# Minibinder swaps against a Peptidase M15A C-terminal domain-containing protein

The target is a Peptidase M15A C-terminal domain-containing protein from Cyanophyceae.

Target sequence: MIPNGHFSWGEATKDGQRIPANKDISQNIIKVAMALEDVREFLGNKPIKIHSWYRPPSINRAVRGASHSRHLVGDAVDFSISGICPLSVYDRLTPWWKGGLGRSPNFTHLDLRGTRARWNY

Starting minibinder: MSKKEYFKKLMKKDKLLNKLYKKYDKKLSKSQRRKLKFEYYTELLEKSVELDMSEEEVEKLFKEVIKQ

Computed backbone of the complex, before any changes:
């Protein structure tokens, strides 16, 4: 994935079980990886755990994801950061991140939508 | 080409590009490293897959990109 980066195609695709449906999804996965590198640097270079990234339609339905979820196109990621409570991650990213952020006690959702969006799970 | 075959090639070229980045890392400025990561990586990856480029062809293209 990103050279000298901290994220892999395995993390984005569940070790190839979730093959990107097209090139646009693969591009979005890379853009999310770039955003995660920026997040990692912004928050002190602590390890990031990927909870969910690319979700094909069947997976998105199984987790009761929204029908227009950005995970369906690889444009979103649910993650947590070692040593930082997910609620604190959300609070620290909120003034900085220009796209979507979702708040949960178990993870932070980040996506690349063109407008600022904030919500609670 | 099937999405499975495409993804297999993508991962192969991704590994090759990361190897080249490591090989040339000492010759890269901080600015060149950032450009390679954020401006050129996607284009290099997709072009190398789409054209089924040899390792030598990919390295030549990589060198041209880091000159920019």

All structures and binding changes described here are computed predictions, not measurements.

## Trial 1: Y21E+F38I+E50R

The Y21E+F38I+E50R variant is predicted to bind worse than the starting design, and it sits in a different pose. Binder Y21 lies against target P3 and N4, whereas E21 finds no lasting partner. I38 keeps the contact with target M34 and adds Q27 and K31, while position 50 goes from grazing target K23 to grazing I19 and P20. With the whole pose shifted, no single swap can be blamed. The starting design stays.

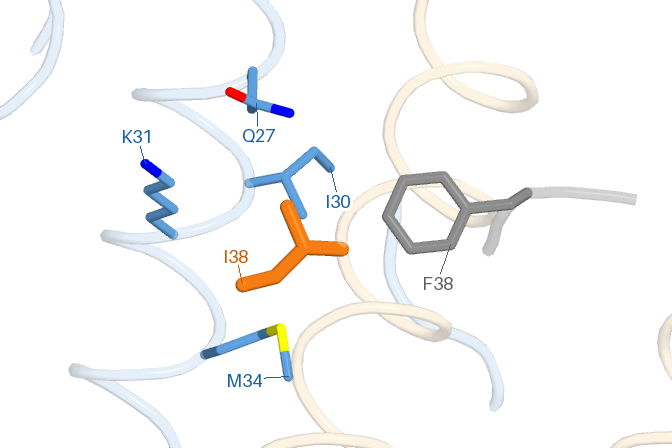
F38I near target Q27, I30, K31 and M34, with the old binder laid onto the new pose, the old side chain gray, the new one orange and target residues blue. Dashes in these pictures mark polar contacts in a single prediction; the description keeps to bonds found in a majority of the models.

## Trial 2: M11Q

With M11Q, predicted affinity stays about the same. Methionine and glutamine both rest against target W9 from the binder's first helix, which suggests that a polar side chain of similar length can serve here. The swap is not kept.

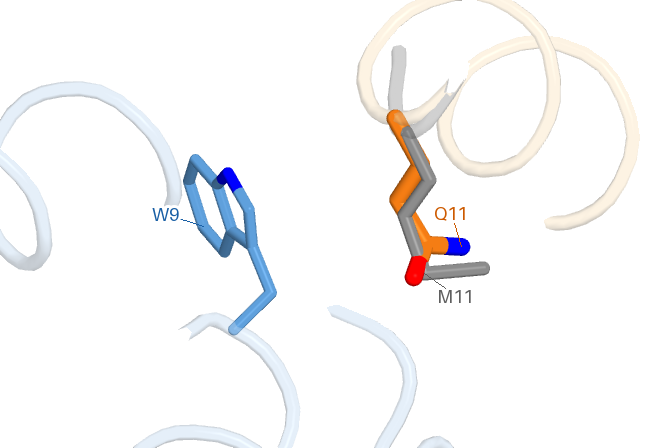
M11Q beside target W9.

## Trial 3: E46L

Modelled binding by the E46L variant surpasses that of the starting design. In the binder's second helix, E46 touches target Q27 and hydrogen bonds to it. Leucine keeps the contact without the bond, and binder K4 loses touch with target I19. A nonpolar side chain may suit this spot because it costs less to shield from water than a carboxylate. E46L is carried forward.

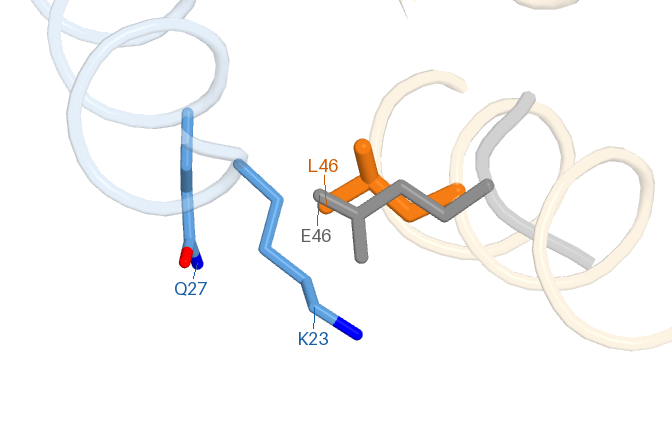
E46L with target K23 and Q27.

## Trial 4: L10I+D14N

Introduce L10I+D14N and the prediction is a large decline in binding. Binder position 10, in the first helix, meets target W9 as either leucine or isoleucine. One turn along, D14 hydrogen bonds to the backbone of target M1, while N14 only rests against M1 and W9. Losing that bond or the negative charge may matter, but the trial does not separate the swaps. Both are dropped.

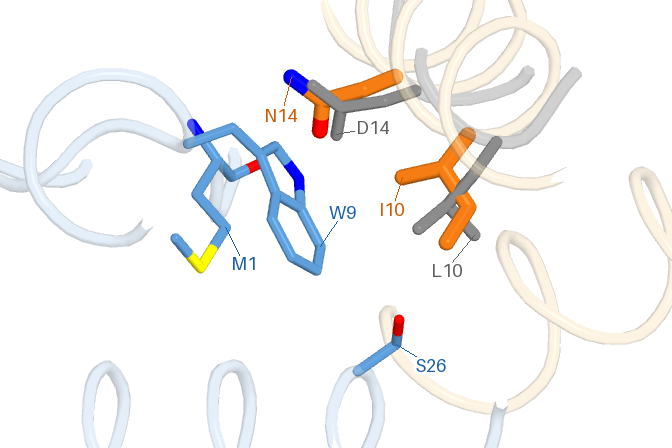
D14N and L10I with target M1, W9 and S26.

## Trial 5: F7Y+L10I

F7Y+L10I is expected to be strongly detrimental to binding relative to the best design so far. Binder F7, in the first helix, covers target W9, T13, I19 and P20. Tyrosine trades W9 for G16 and adds a hydrogen bond to T13, while I10 stays on target W9. Farther off, binder K37 loses its salt bridge to target E37. These mixed changes do not clearly explain so large a drop, and the pair is not kept.

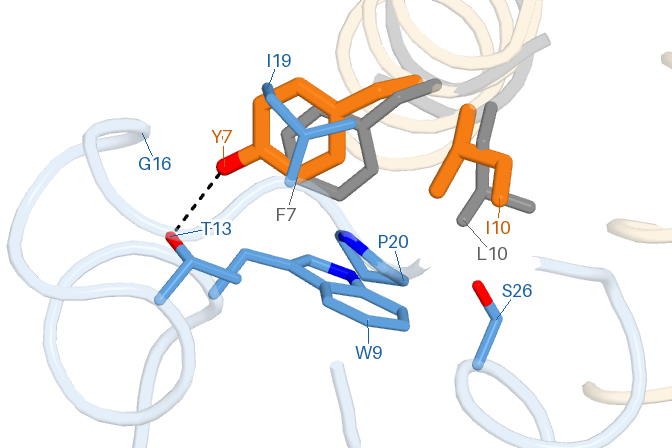
F7Y and L10I among target W9, T13, G16, I19 and P20.

## Trial 6: Y6F+K37P

The Y6F+K37P variant is predicted to bind far better than the best design so far. Binder position 6 leans on target K23 with or without its hydroxyl. In the second helix, K37 touches target I2 and forms a salt bridge with E37; proline gives these up and sits against target P3.

Other binder residues adjust: K4 regains target I19, F38 reaches I2, and Y41 gains a hydrogen bond to W9, although D14 loses its bond to M1. The compact proline ring may let the helix settle more snugly. Both swaps are carried forward.

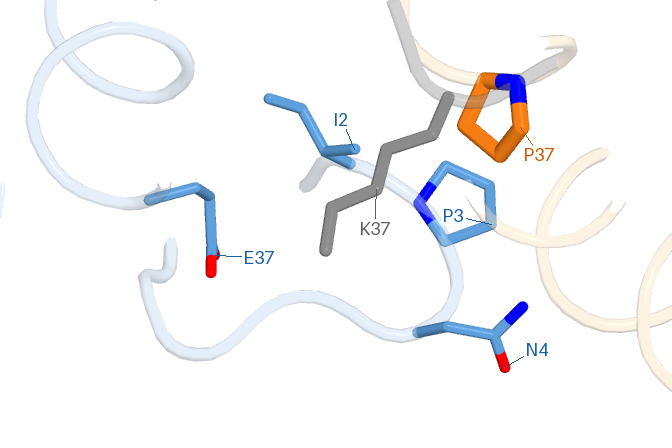
K37P with target I2, P3, N4 and E37.

## Trial 7: P37K

With P37K, computed affinity worsens. The restored lysine touches target I2 in place of P3, binder F38 loses its own contact with I2, and binder D14 recovers its bond to the target M1 backbone. Because F6 is unchanged, this reversal isolates a benefit from proline, plausibly through better packing around target I2 and P3. P37 stays.

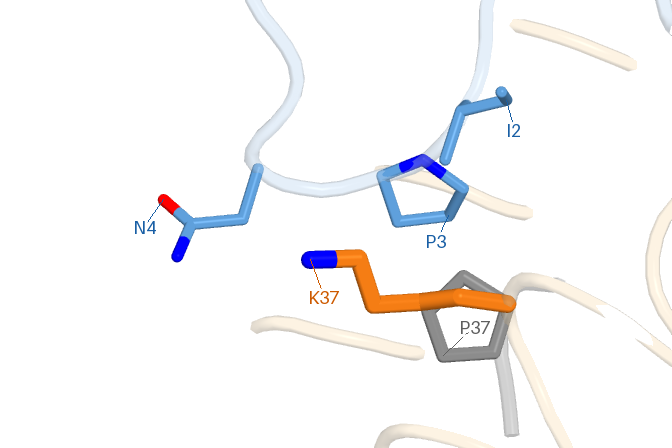
P37K with target I2, P3 and N4.

## Trial 8: R34G+Y41F

Predicted binding by the R34G+Y41F variant trails far behind that of the best design so far. In the binder's second helix, glycine removes the salt bridges from R34 to target D38 and E41. Binder Y41 nestles among target M1, I2, P3 and I30, hydrogen bonding to the M1 backbone and to W9; phenylalanine, lacking the hydroxyl, retains only P3. Contacts along the first helix also rearrange. Either swap could account for the loss, and neither is kept.

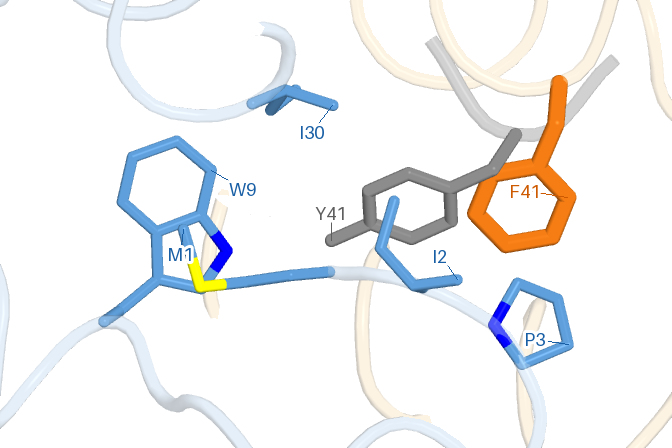
Y41F among target M1, I2, P3, W9 and I30.

## Trial 9: K3W+L10W+D14I

Introduce K3W+L10W+D14I and modelled binding falls steeply. Beforehand, binder K3 lies along target I19 and A21, and both L10 and D14 touch target W9. The variant cannot be placed reliably, so its contacts are unknown. The bulky tryptophans may crowd the first helix's binding face, or the missing aspartate may be responsible. The swaps are discarded.

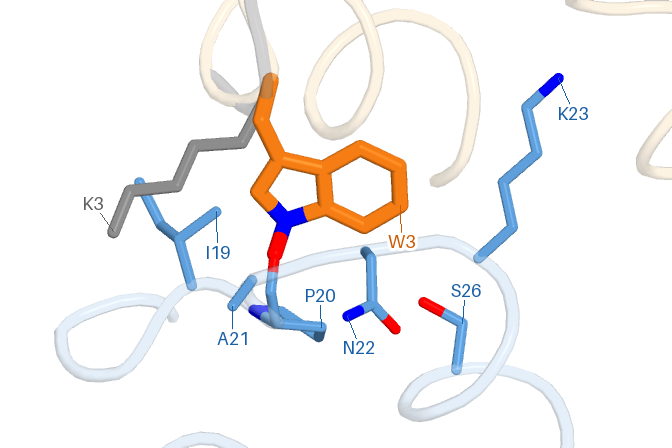
K3W near target I19, P20, A21 and K23.

## Trial 10: K4E+F7Y+L10I

K4E+F7Y+L10I is expected to be beneficial for binding relative to the best design so far. Binder position 4 stays against target I19 despite the charge reversal, and I10 stays against W9. Y7 keeps the phenylalanine's contacts with target T13, I19 and P20, adding G16 and a hydrogen bond to T13.

F7Y+L10I fares badly in trial 5, so the difference presumably comes from K4E, from the Y6F+K37P background, or from both. Here, for instance, F7 has no contact with target W9 left to lose. All three swaps are carried forward.

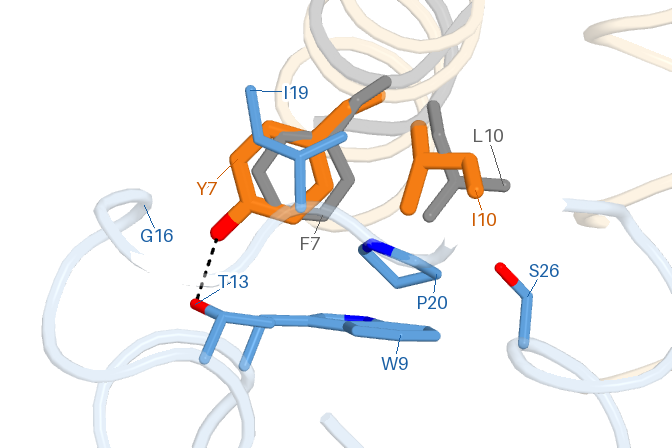
F7Y and L10I with target W9, T13, G16, I19 and P20.

## Trial 11: F6Y+L36I+P37K

The F6Y+L36I+P37K variant is predicted to bind much worse. Binder position 6 remains on target K23, and I36 just brushes P3, where leucine makes no lasting contact. Position 37 again moves from target P3 to I2. Nearby, binder R33 loses a backbone hydrogen bond to target N4, and R34 loses its salt bridges to D38 and E41. This agrees with the value of proline in trial 7, though the other swaps may contribute. None is kept.

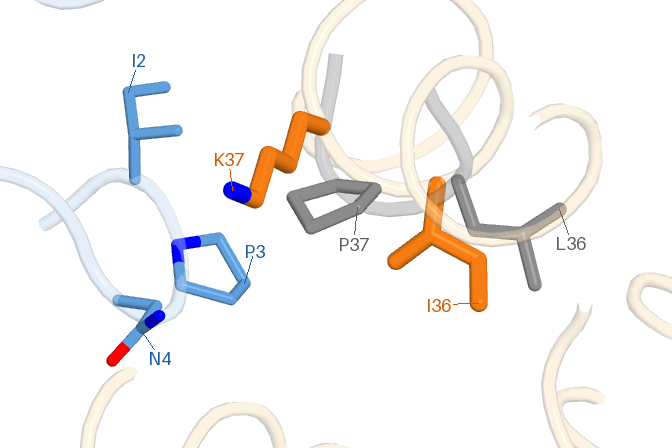
P37K and L36I beside target I2, P3 and N4.

## Trial 12: F6Y+F38G

With F6Y+F38G, predicted affinity drops sharply. Y6 still meets target K23. Binder F38 spans target I2, M34 and E37, whereas glycine only grazes I2 and M34. The links from binder R33 and R34 to target N4, D38 and E41 disappear again. Removing the ring probably leaves a gap, and glycine may loosen the helix, but its effect is not separated from that of F6Y. Both phenylalanines stay.

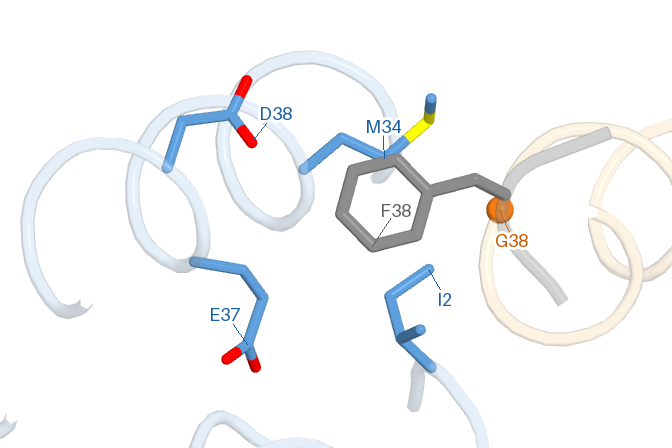
F38G with target I2, M34, E37 and D38.

## Trial 13: S54N

Computed binding by the S54N variant falls far short of that of the best design so far. Position 54 lies in a binder loop, and neither serine nor asparagine holds a contact with the target, so the contacts do not explain the result. An effect on the binder's own fold is one possibility. S54 stays.

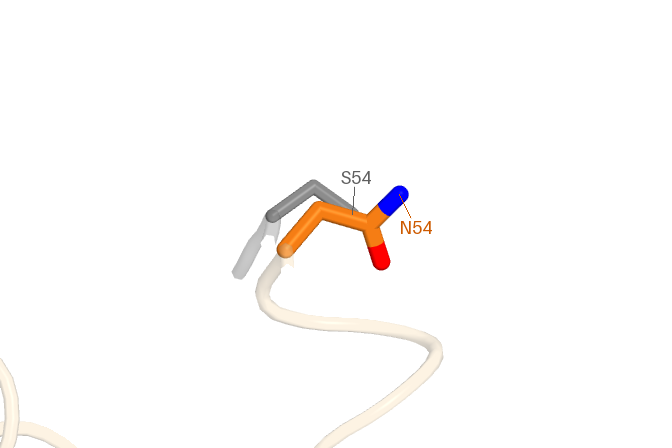
S54N, with no target residue close enough to be drawn.

## Trial 14: D14N+L17I+T42I

Introduce D14N+L17I+T42I and the expected result is a large loss of binding. Binder position 14 shifts from target W9 to M1, and position 17 has no stable target contact in either form. In the second helix, T42 touches target I30, and isoleucine extends this to Q27 and M34. Binder R33 loses its backbone bond to target N4. Wider contact at one position evidently does not ensure a better design, and the set is dropped.

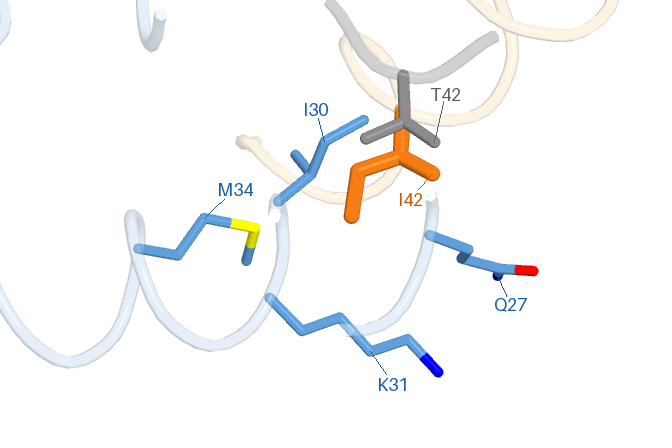
T42I among target Q27, I30, K31 and M34.

## Trial 15: D14E

D14E is predicted to be severely detrimental to binding. Binder D14 rests against target W9, while the glutamate variant has no dependable placement on the target. The swap keeps the charge and adds just a methylene group, so negative charge alone is not enough. The position seems to need aspartate's shorter reach or particular geometry. D14 stays.

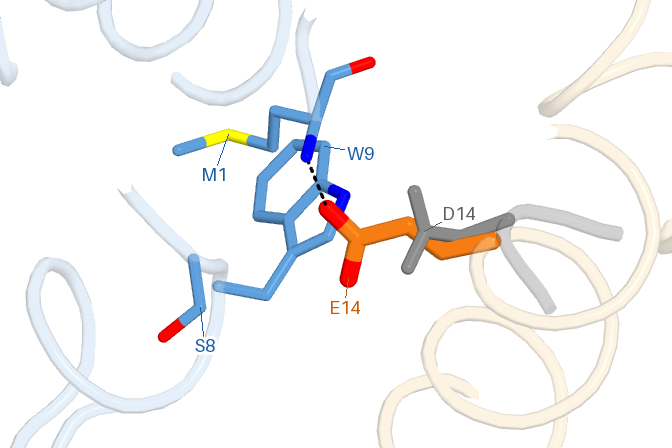
D14E near target M1, S8 and W9.

## Trial 16: F6W+Y41A+L46N

The F6W+Y41A+L46N variant binds far worse in the prediction. Binder position 6 leaves target K23 for I19 and P20. Alanine loses everything Y41 does around target M1, I2, P3, W9 and I30, and N46 only skims K23, where leucine lies against both K23 and Q27. Binder Y7, N18 and R33 also shed contacts, though D14 regains its bond to target M1. Emptying the Y41 site is a plausible cause, but it is not isolated. No swap is kept.

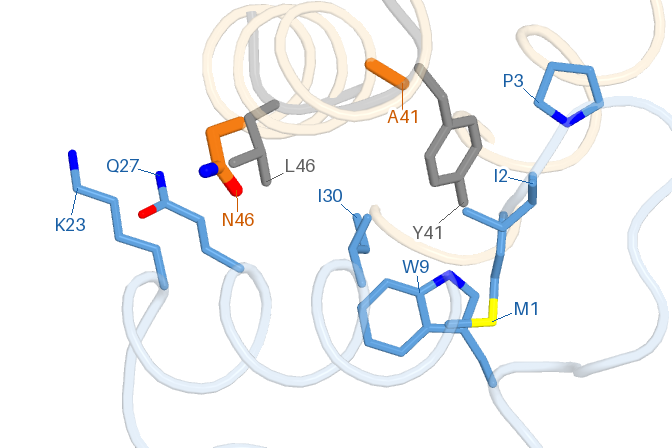
Y41A and L46N with target M1, I2, P3, W9, K23, Q27 and I30.

## Trial 17: Y7I+D14G+N18F

With Y7I+D14G+N18F, modelled affinity worsens greatly. In the best design so far, binder Y7 hydrogen bonds to target T13, D14 touches W9, and N18 bonds to the M1 backbone while resting on P3. None of the replacements can form a side-chain hydrogen bond, which may weaken the first helix's hold, but the new pose is too uncertain to interpret. The variant is set aside.

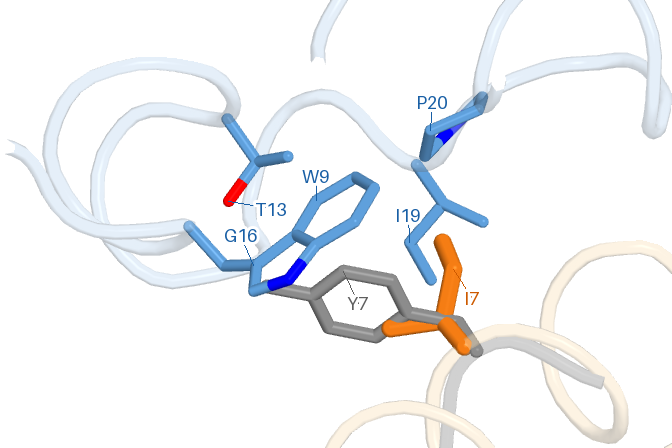
Y7I near target W9, T13, G16, I19 and P20, with the variant laid onto the earlier design's pose.

## Trial 18: K3D+D14N+N18S

Predicted binding by the K3D+D14N+N18S variant lags far behind that of the best design so far, and no trustworthy pose emerges. Aspartate lacks the long chain that binder K3 lays on target I19 and A21, serine may be too short to replace N18's bond to target M1, and N14 removes a charge beside target W9. Their separate effects are unknown, and none is kept.

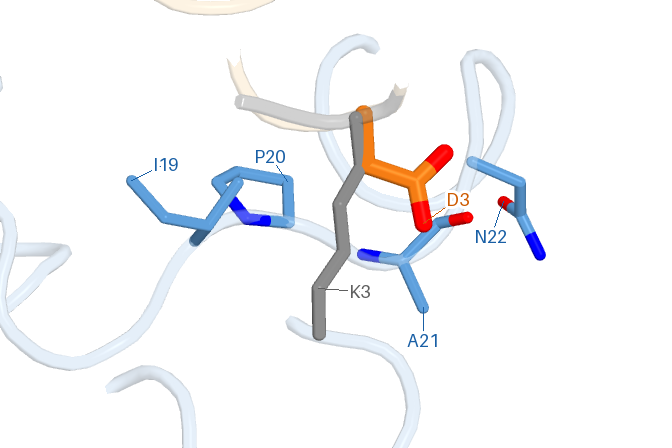
K3D near target I19, P20, A21 and N22.

## The design with K4E+Y6F+F7Y+L10I+K37P+E46L

The best design overall is the one from trial 10, which also carries the swaps from trials 3 and 6. It is predicted to bind far better than the start, with a confidently modelled interface.

Final sequence: MSKEEFYKKIMKKDKLLNKLYKKYDKKLSKSQRRKLPFEYYTELLLKSVELDMSEEEVEKLFKEVIKQ

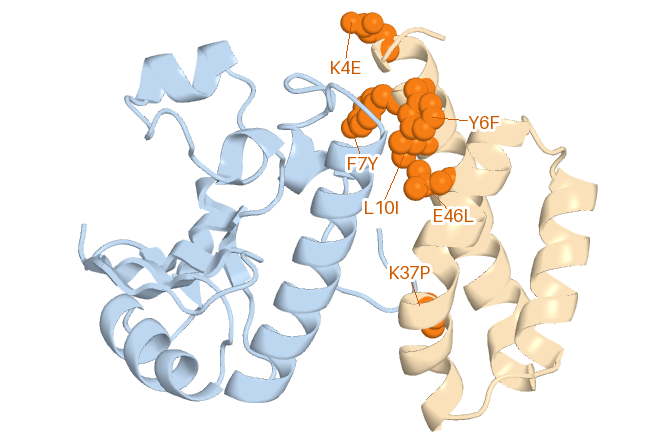
The whole final complex, with the target pale blue, the binder pale orange and side chains that differ from the start shown as orange spheres.

## What the predictions favor against this target

The predictions favor a binder whose helices flank the target's M1 to N4 loop and nearby W9. On the second helix, proline at 37 against target P3 does better than lysine, even though lysine can form a salt bridge. Aromatic F38 covers target I2 and M34, and Y41 combines ring packing with hydrogen bonds to target M1 and W9. Positively charged R34 pairs with target D38 and E41. Support for these last three binder residues comes from combined swaps. At 46, beside target K23 and Q27, leucine is favored over glutamate in a direct comparison.

On the first helix, the predictions favor keeping aspartate at 14: every variant that replaces it fares far worse, including D14E alone. N18 supplies a hydrogen bond to the target M1 backbone. Medium-sized side chains at 10 and 11 meet target W9, with glutamine tolerated at 11. K3, E4 and Y7 gather around target I19, with Y7 bonding to T13, and F6 rests on target K23. Y7 and I10 succeed only in company with E4, F6 and P37, so their value appears to depend on context.

The predictions argue against stripping side chains from binder positions 34, 38 and 41, restoring lysine at 37, and altering D14. Mild-looking swaps also need checking, even away from the interface, as the large predicted loss with S54N shows.